The target was an SH3 domain-containing protein from Streptomyces.

Target sequence: MKFTKRISAVAATTALLAGLGGTVGATSASAAGPCDRPSVTNNSSAYGYFLGDYHLKTAPAAECGNVASVKKGAKFYVWCAVENYYGHVWVYGRLDGTNTKGWESGDNVSYESGSLKHC

Starting nanobody, numbered sequentially along the chain: EVQLVESGGGLVQPGGSLRLSCAASGFSFILSGMSWVRQAPGKGLEWVATIGFLGDRTDYVDSVKGRFTISRDNAKKSLYLQMNSLRAEDTAVYYCAKFDKGRRFGSSRGQGTLVTVSS

Modelled complex:
Amino acid sequence: MKFTKRISAVAATTALLAGLGGTVGATSASAAGPCDRPSVTNNSSAYGYFLGDYHLKTAPAAECGNVASVKKGAKFYVWCAVENYYGHVWVYGRLDGTNTKGWESGDNVSYESGSLKHC
Amino acid sequence: EVQLVESGGGLVQPGGSLRLSCAASGFSFILSGMSWVRQAPGKGLEWVATIGFLGDRTDYVDSVKGRFTISRDNAKKSLYLQMNSLRAEDTAVYYCAKFDKGRRFGSSRGQGTLVTVSS
């Protein structure tokens, strides 16, 4: 999901004109970056299958670290979803047949059953 | 293939109300933000409202704030626009749109439903 958002209304203000500490409040640059890990809870009974070969990630963005490789057609139990730092939907869940858990772009999964919930 | 079918348009007097519906199929509705976009006679497209994938985040063009409410039912794969206190300037063809971060009026739109506000 992505709102039609005027770029000038985003957090650029916090980093741009007023946000530097003296001028540069961002000397303590926000820890809320693309690889900050949201809290997760198994809030959903959804599952689906990967649409291709991907990696599960440590946090909800492609540039974050890898947890595991996944193959097209592997089953994924989806626990919850967030809108990430960039406004893209990412899901957190567990690979079928394993205890391996991680994040994946929502677009990379074909949902077959269940309801999706916020993390 | 994405399919979006709008309904609920019609002729209504100023101050009246209408509810528009959109039935969606052919994509992962529960992972997609959705928008309403309108085109008044002789004018270009105008974004009206957007709703996030779980229905809890909404945004509206200023001219409809307080009068229009966007909502969705993920179980029914349906998007809605409740339009109250209608004005002549709301006369337009209203389109349901699948949100796309690179496209202001969405990546896909239906055929539209005509709303005419006139005495």

All structures and binding outcomes here are computed predictions, with no affinity measurements behind them.

## Variant 1: L31F

Following L31F, the nanobody was predicted to bind far more tightly than the starting design, which had no reliable pose. The new CDR1 phenylalanine lay against target Val91, Gly106, Val109, Tyr111 and Leu116. Its broad ring probably filled this hydrophobic patch better than leucine could. This variant became the template for further mutations.

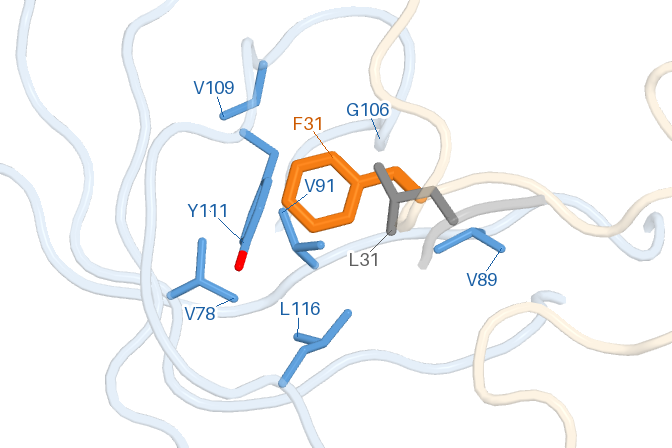
L31F, with the old side chain gray, the new one orange and target residues, including Val91, Tyr111 and Leu116, blue. Here and below, any dashes link polar atoms that lie close in one sampled model; only those that persist from model to model count as bonds in the text.

## Variant 2: G52D and T58I

The G52D/T58I variant was expected to bind far less strongly and was dropped. In the template's CDR2, Gly52 grazed target Glu83, while Thr58 made no lasting contact. The variant had no convincing pose. An aspartate near Glu83 could have caused crowding or repulsion, though neither mutation was tested alone.

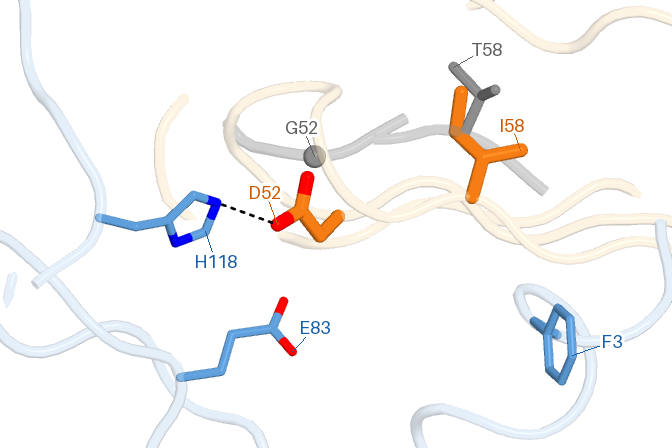
G52D and T58I, with target Phe3, Glu83 and His118.

## Variant 3: F53Y and S107F

The predicted effect of F53Y with S107F on affinity was strongly detrimental, so the template stood. Binder Phe53, in CDR2, had nestled among target Ala81, Glu83, Val89, Leu116 and His118, whereas Ser107 in CDR3 had no stable partner. The pair left no dependable binding mode, with suspicion falling on the mutation inside the interface.

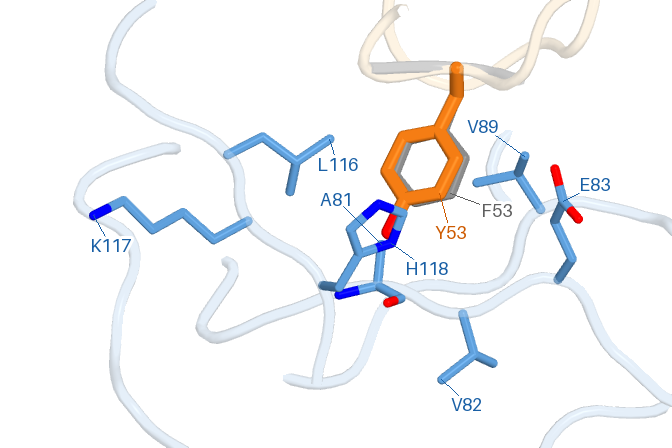
F53Y laid onto the template's pose, with target Ala81, Val89 and His118.

## Variant 4: F53Y

With F53Y alone, modelled binding was far weaker, and the template was kept. One added hydroxyl was enough to leave the nanobody without a reliable pose. The largely nonpolar site around target Ala81, Val89 and Leu116 apparently suited an unsubstituted ring better.

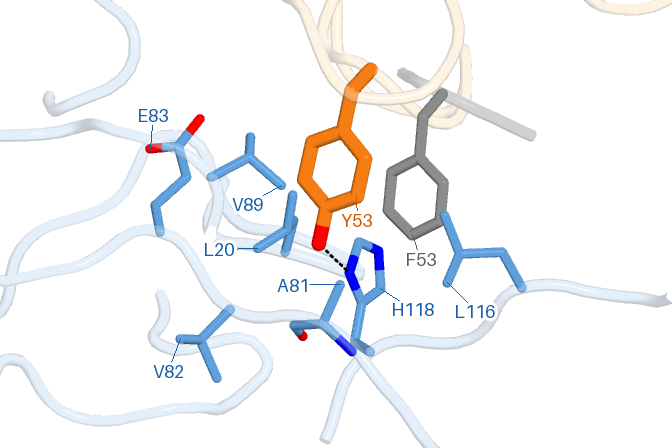
F53Y, with target Ala81, Glu83, Val89 and Leu116.

## Variant 5: K101Y and F105Y

The K101Y/F105Y variant was predicted to bind more strongly and became the template, retaining L31F. In CDR3, Lys101 had rested on target Tyr86 and Gly87. Tyr101 instead lay against Tyr86 and His88 and made a backbone hydrogen bond to His88. As the pose shifted, binder Phe53 gained a backbone hydrogen bond to target Glu83, and binder Phe99 reached His88.

Binder position 105 had no persistent contact before or after. Aromatic packing by Tyr101 was therefore the likelier explanation, although the mutations were not separated.

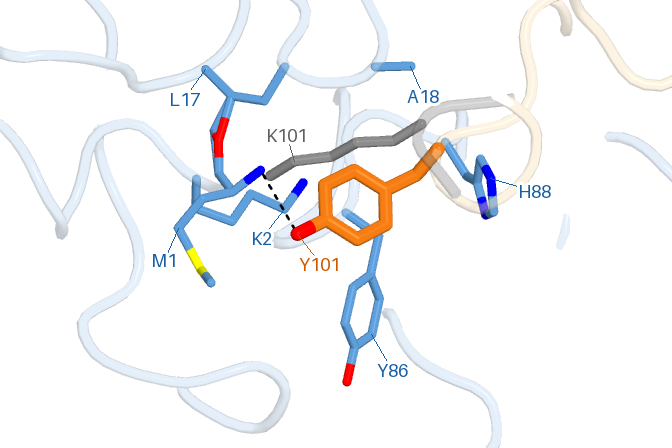
K101Y, with the old binder laid onto the new pose beside target Tyr86 and His88.

## Variant 6: F53Y

On the new template, the computed effect of F53Y on affinity was strongly detrimental, and it was rejected. Binder Tyr53 formed hydrogen bonds to target His118 and the Ala81 backbone, but lost the Val82 contact and the backbone bond to Glu83. The pose moved, bringing binder Phe99 against target Phe3. The new bonds presumably did not repay the cost of desolvating and accommodating the hydroxyl.

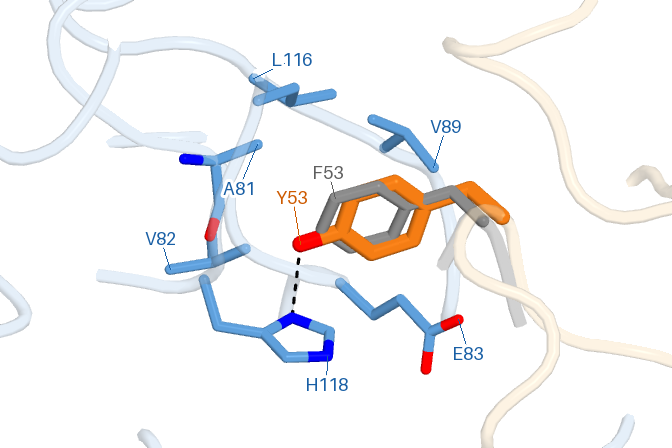
F53Y, with target Ala81, Val82, Glu83 and His118.

## Variant 7: S107F

Following S107F, the nanobody was expected to bind about as tightly as the template, which stayed in place. Unlike serine, binder Phe107 reached target Phe3, and in the shifted pose binder Phe53 met target Lys117. However, binder Phe99 left target Gly87 and His88, while binder Asp100 lost its hydrogen bond to His88 and approached the like-charged target Asp107. Gains and losses seemed to cancel.

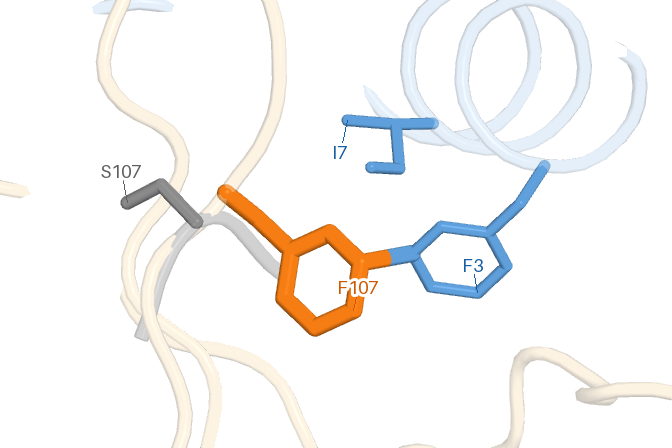
S107F, with target Phe3 and Ile7.

## Variant 8: F53Y and S107F

The F53Y/S107F variant of this template was modelled as binding far less strongly and was discarded. Binder Tyr53 again traded the backbone bond to target Glu83 for bonds to Ala81 and His118, while binder Phe107 found no steady partner. The altered pose also cost binder Asp56 its packing against target His118, and binder Phe99 its contacts with target Gly87 and His88.

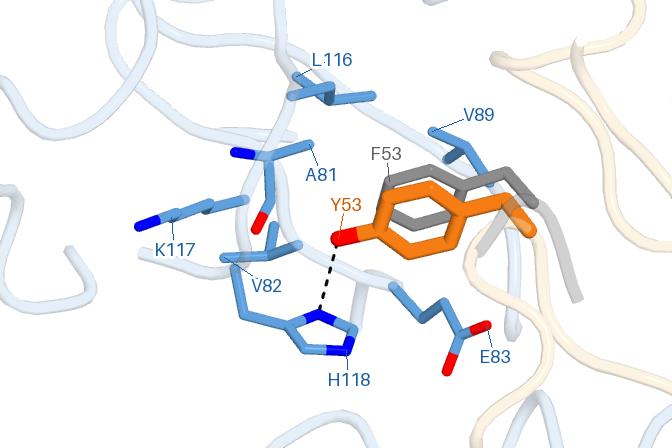
F53Y, with target Ala81, Glu83, Lys117 and His118.

## Variant 9: F53Y and R104P

The predicted effect of F53Y with R104P on affinity was detrimental, and neither was kept. Binder Tyr53 made the same exchange of hydrogen bonds, and binder Asp56 no longer packed against target His118. In CDR3, Arg104 had only brushed target Ala18, and proline made no lasting contact. The loss was smaller than with F53Y alone, for reasons the contacts did not make clear.

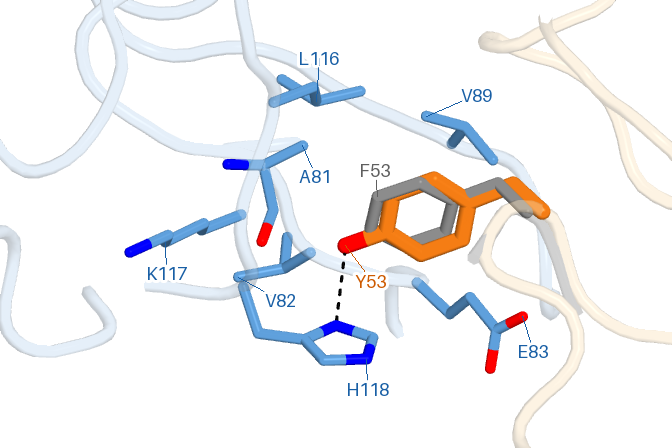
F53Y, with target Ala81, Val89, Leu116 and His118.

## Variant 10: T50V and L54Y

After T50V and L54Y in CDR2, predicted binding was far weaker, leaving the template unchanged. Binder Leu54 had lain against target Leu116, Lys117 and His118, while binder Thr50 had no regular contact. No credible pose remained. Tyrosine may have fitted the leucine's site poorly, but an indirect effect of Val50 could not be excluded.

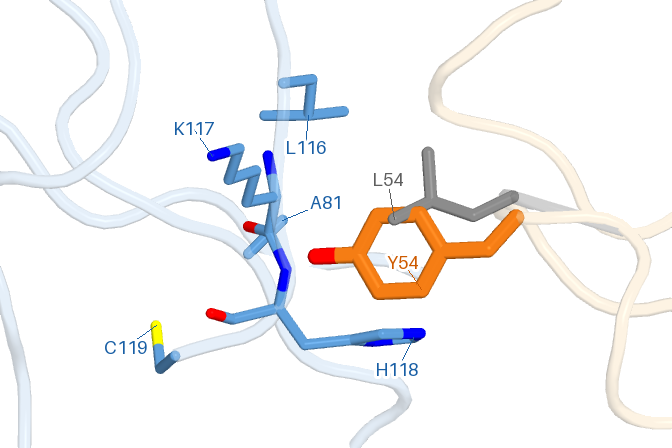
L54Y laid onto the template's pose, with target Leu116, Lys117 and His118.

## Variant 11: D56T and D59E

The D56T/D59E variant was expected to bind far less strongly and was set aside. In CDR2, Asp56 had both packed against and hydrogen-bonded to target His118, whereas Asp59 had no consistent partner. The variant could not be placed reliably. Losing the carboxylate beside His118 was a plausible but unproven cause.

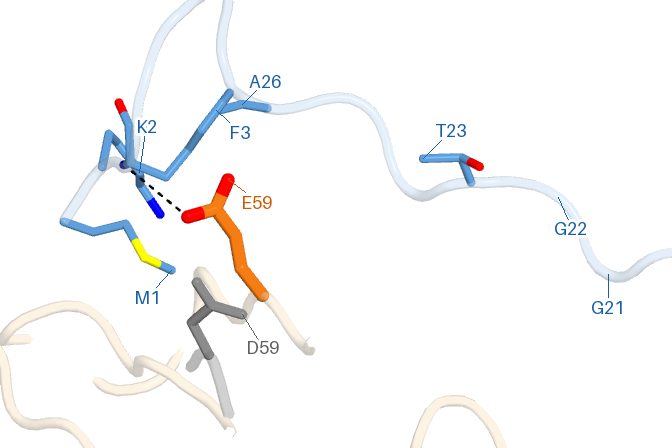
D59E, with target Met1, Lys2 and Phe3.

## Variant 12: G52S and Y101K

The computed effect of G52S with Y101K on affinity was detrimental, so the template held. Binder Ser52, like glycine, only skimmed target Glu83. The restored Lys101 lay on target Tyr86 and Gly87 and bonded to the Tyr85 backbone, but gave up His88.

Binder Phe31 picked up target Val89, yet two contacts gained in variant 5 disappeared: binder Phe53's backbone bond to Glu83 and binder Phe99's packing against His88. Either mutation could have contributed.

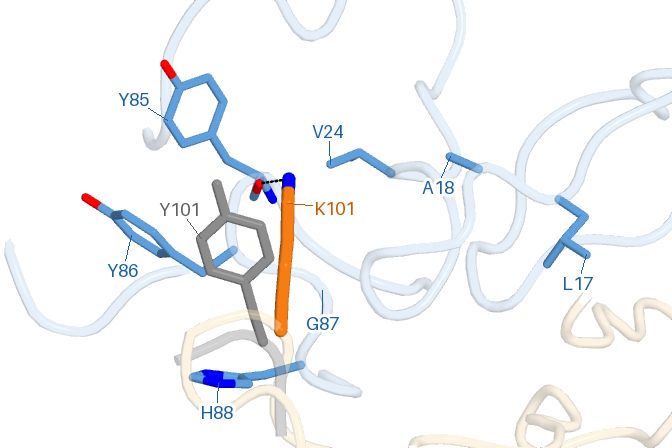
Y101K, with target Tyr85, Tyr86, Gly87 and His88.

## Variant 13: S32I and G52Q

Following S32I and G52Q, the nanobody was predicted to bind far less tightly, and both were dropped. Ser32 in CDR1 had lightly touched target Val89, as Gly52 in CDR2 had target Glu83. Enlarging both left no trustworthy pose, perhaps because these small residues had allowed room for the binder's neighbouring Phe31 and Phe53 to settle.

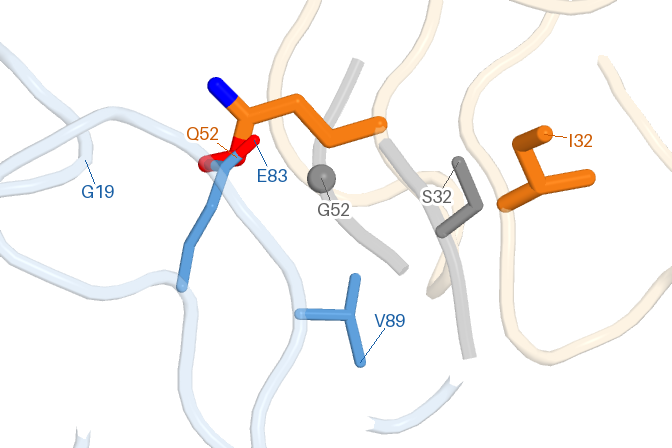
G52Q and S32I, with target Glu83 and Val89.

## Variant 14: F99P

The F99P variant was expected to bind about as strongly as the template and was not adopted. In CDR3, proline lost the contacts Phe99 had made with target Gly87 and His88. The pose shifted, also removing binder Asp100's hydrogen bond to His88 and binder Tyr101's packing against target Tyr86. These losses did not explain the neutral outcome, and the contacts may have been dispensable.

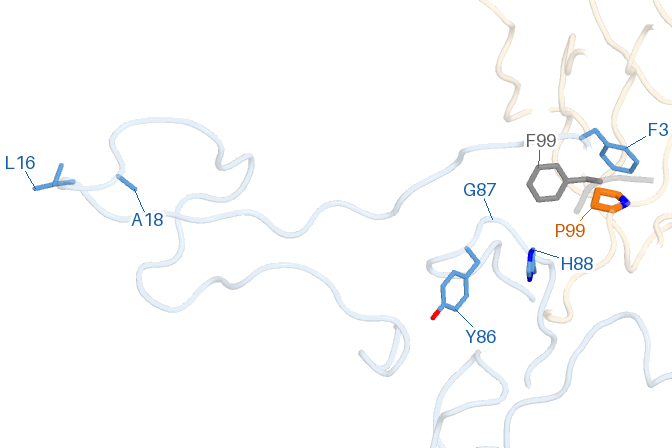
F99P, with target Tyr86, Gly87 and His88.

## Variant 15: G52A

The modelled effect of G52A on affinity was detrimental, so glycine stayed. Binder Ala52 still only grazed target Glu83, but the pose moved. Binder Phe53 lost its backbone bond to Glu83, while binder Phe99 gained target Phe3. That a single methyl group was unfavorable suggested that CDR2 needed glycine's small size or backbone freedom here.

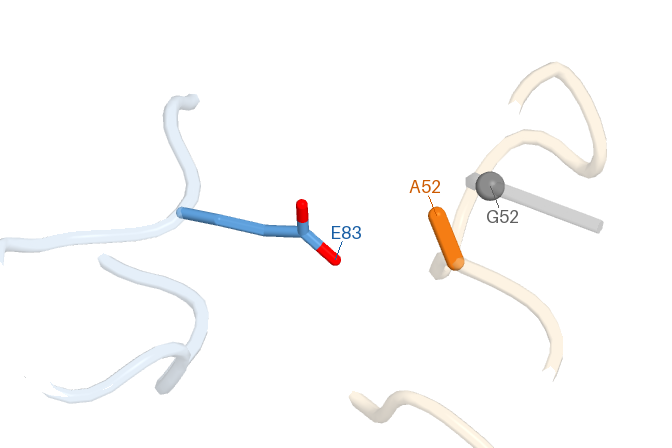
G52A, with target Glu83.

## Variant 16: L54S and Y101I

With L54S and Y101I, predicted binding was far weaker, and the template was retained. Binder Leu54 had covered target Leu116, Lys117 and His118, and binder Tyr101 had engaged target Tyr86 and His88. No reliable pose survived. Serine offered less nonpolar surface and isoleucine no aromatic ring, so either site could have suffered.

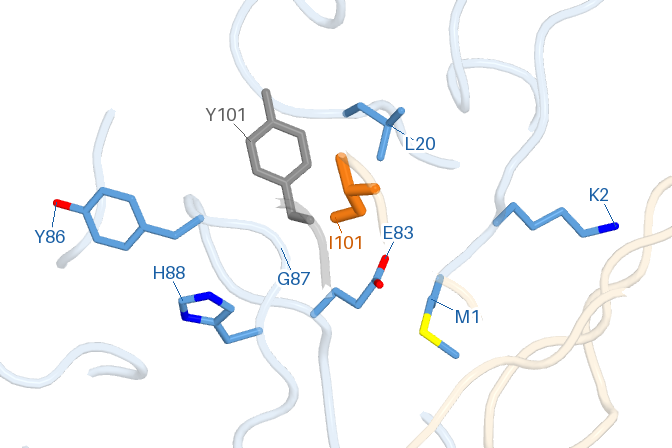
Y101I, with target Tyr86, Gly87 and His88.

## Variant 17: F53Y and L54F

The F53Y/L54F variant was computed to bind far less strongly and was rejected. Binder Phe53 and Leu54 had shared target Leu116 and His118, and enlarging both left no convincing pose. Because F53Y had been very costly alone, this revealed little about L54F.

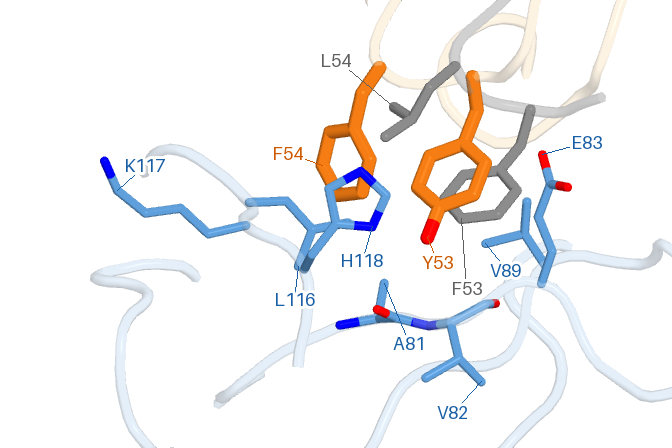
F53Y and L54F, with target Leu116, Lys117 and His118.

## Variant 18: F31I

The predicted effect of F31I on affinity was strongly detrimental, so phenylalanine remained. Binder Phe31 had spanned target Val91, Gly106, Val109, Tyr111 and Leu116. Isoleucine, like the original leucine, gave no dependable pose, suggesting that this patch needed the ring's size and flat shape as well as hydrophobicity.

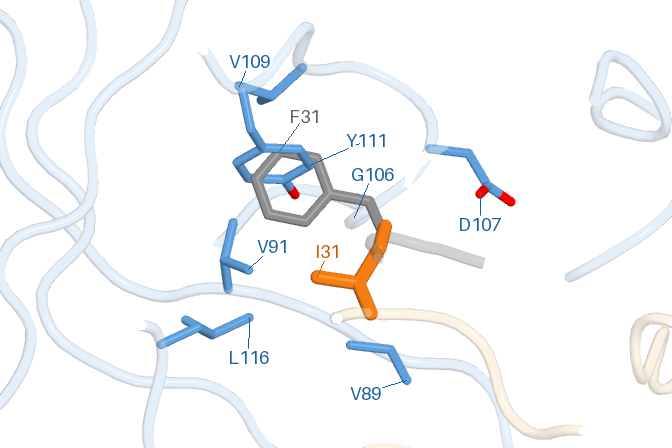
F31I, with target Val91, Val109, Tyr111 and Leu116.

## The resulting design

The best design was variant 5, carrying L31F, K101Y and F105Y. It had a confidently modelled interface and was predicted to bind far more tightly than the start.

Final sequence: EVQLVESGGGLVQPGGSLRLSCAASGFSFIFSGMSWVRQAPGKGLEWVATIGFLGDRTDYVDSVKGRFTISRDNAKKSLYLQMNSLRAEDTAVYYCAKFDYGRRYGSSRGQGTLVTVSS

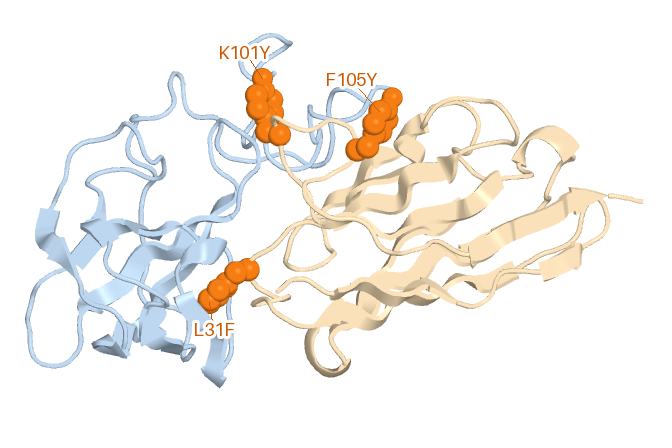
The final complex, with the target pale blue, the binder pale orange and the side chains changed by L31F, K101Y and F105Y as orange spheres.

The predictions favored a binder anchored by two phenylalanines: Phe31 on the target's Val91, Val109 and Tyr111 patch, and Phe53 among target Ala81, Val89, Leu116 and His118. They also favored glycine at binder position 52. Evidence from paired mutations supported, less firmly, a hydrophobic Leu54 and an acidic Asp56 beside target His118, and an aromatic Tyr101 against target His88.

Several binder contacts went untested. Arg57 and Lys98 formed salt bridges with target Glu83 and Asp107, respectively. Binder Ser28 hydrogen-bonded to the target backbone at Val109 and Tyr111, and binder Ile30 lay against target Tyr111 and Leu116.

Binder positions 99 and 107 each tolerated the one replacement tried, without benefit. The predictions argued against leucine or isoleucine at 31, tyrosine at 53 despite its extra hydrogen bonds, and even a small side chain at 52.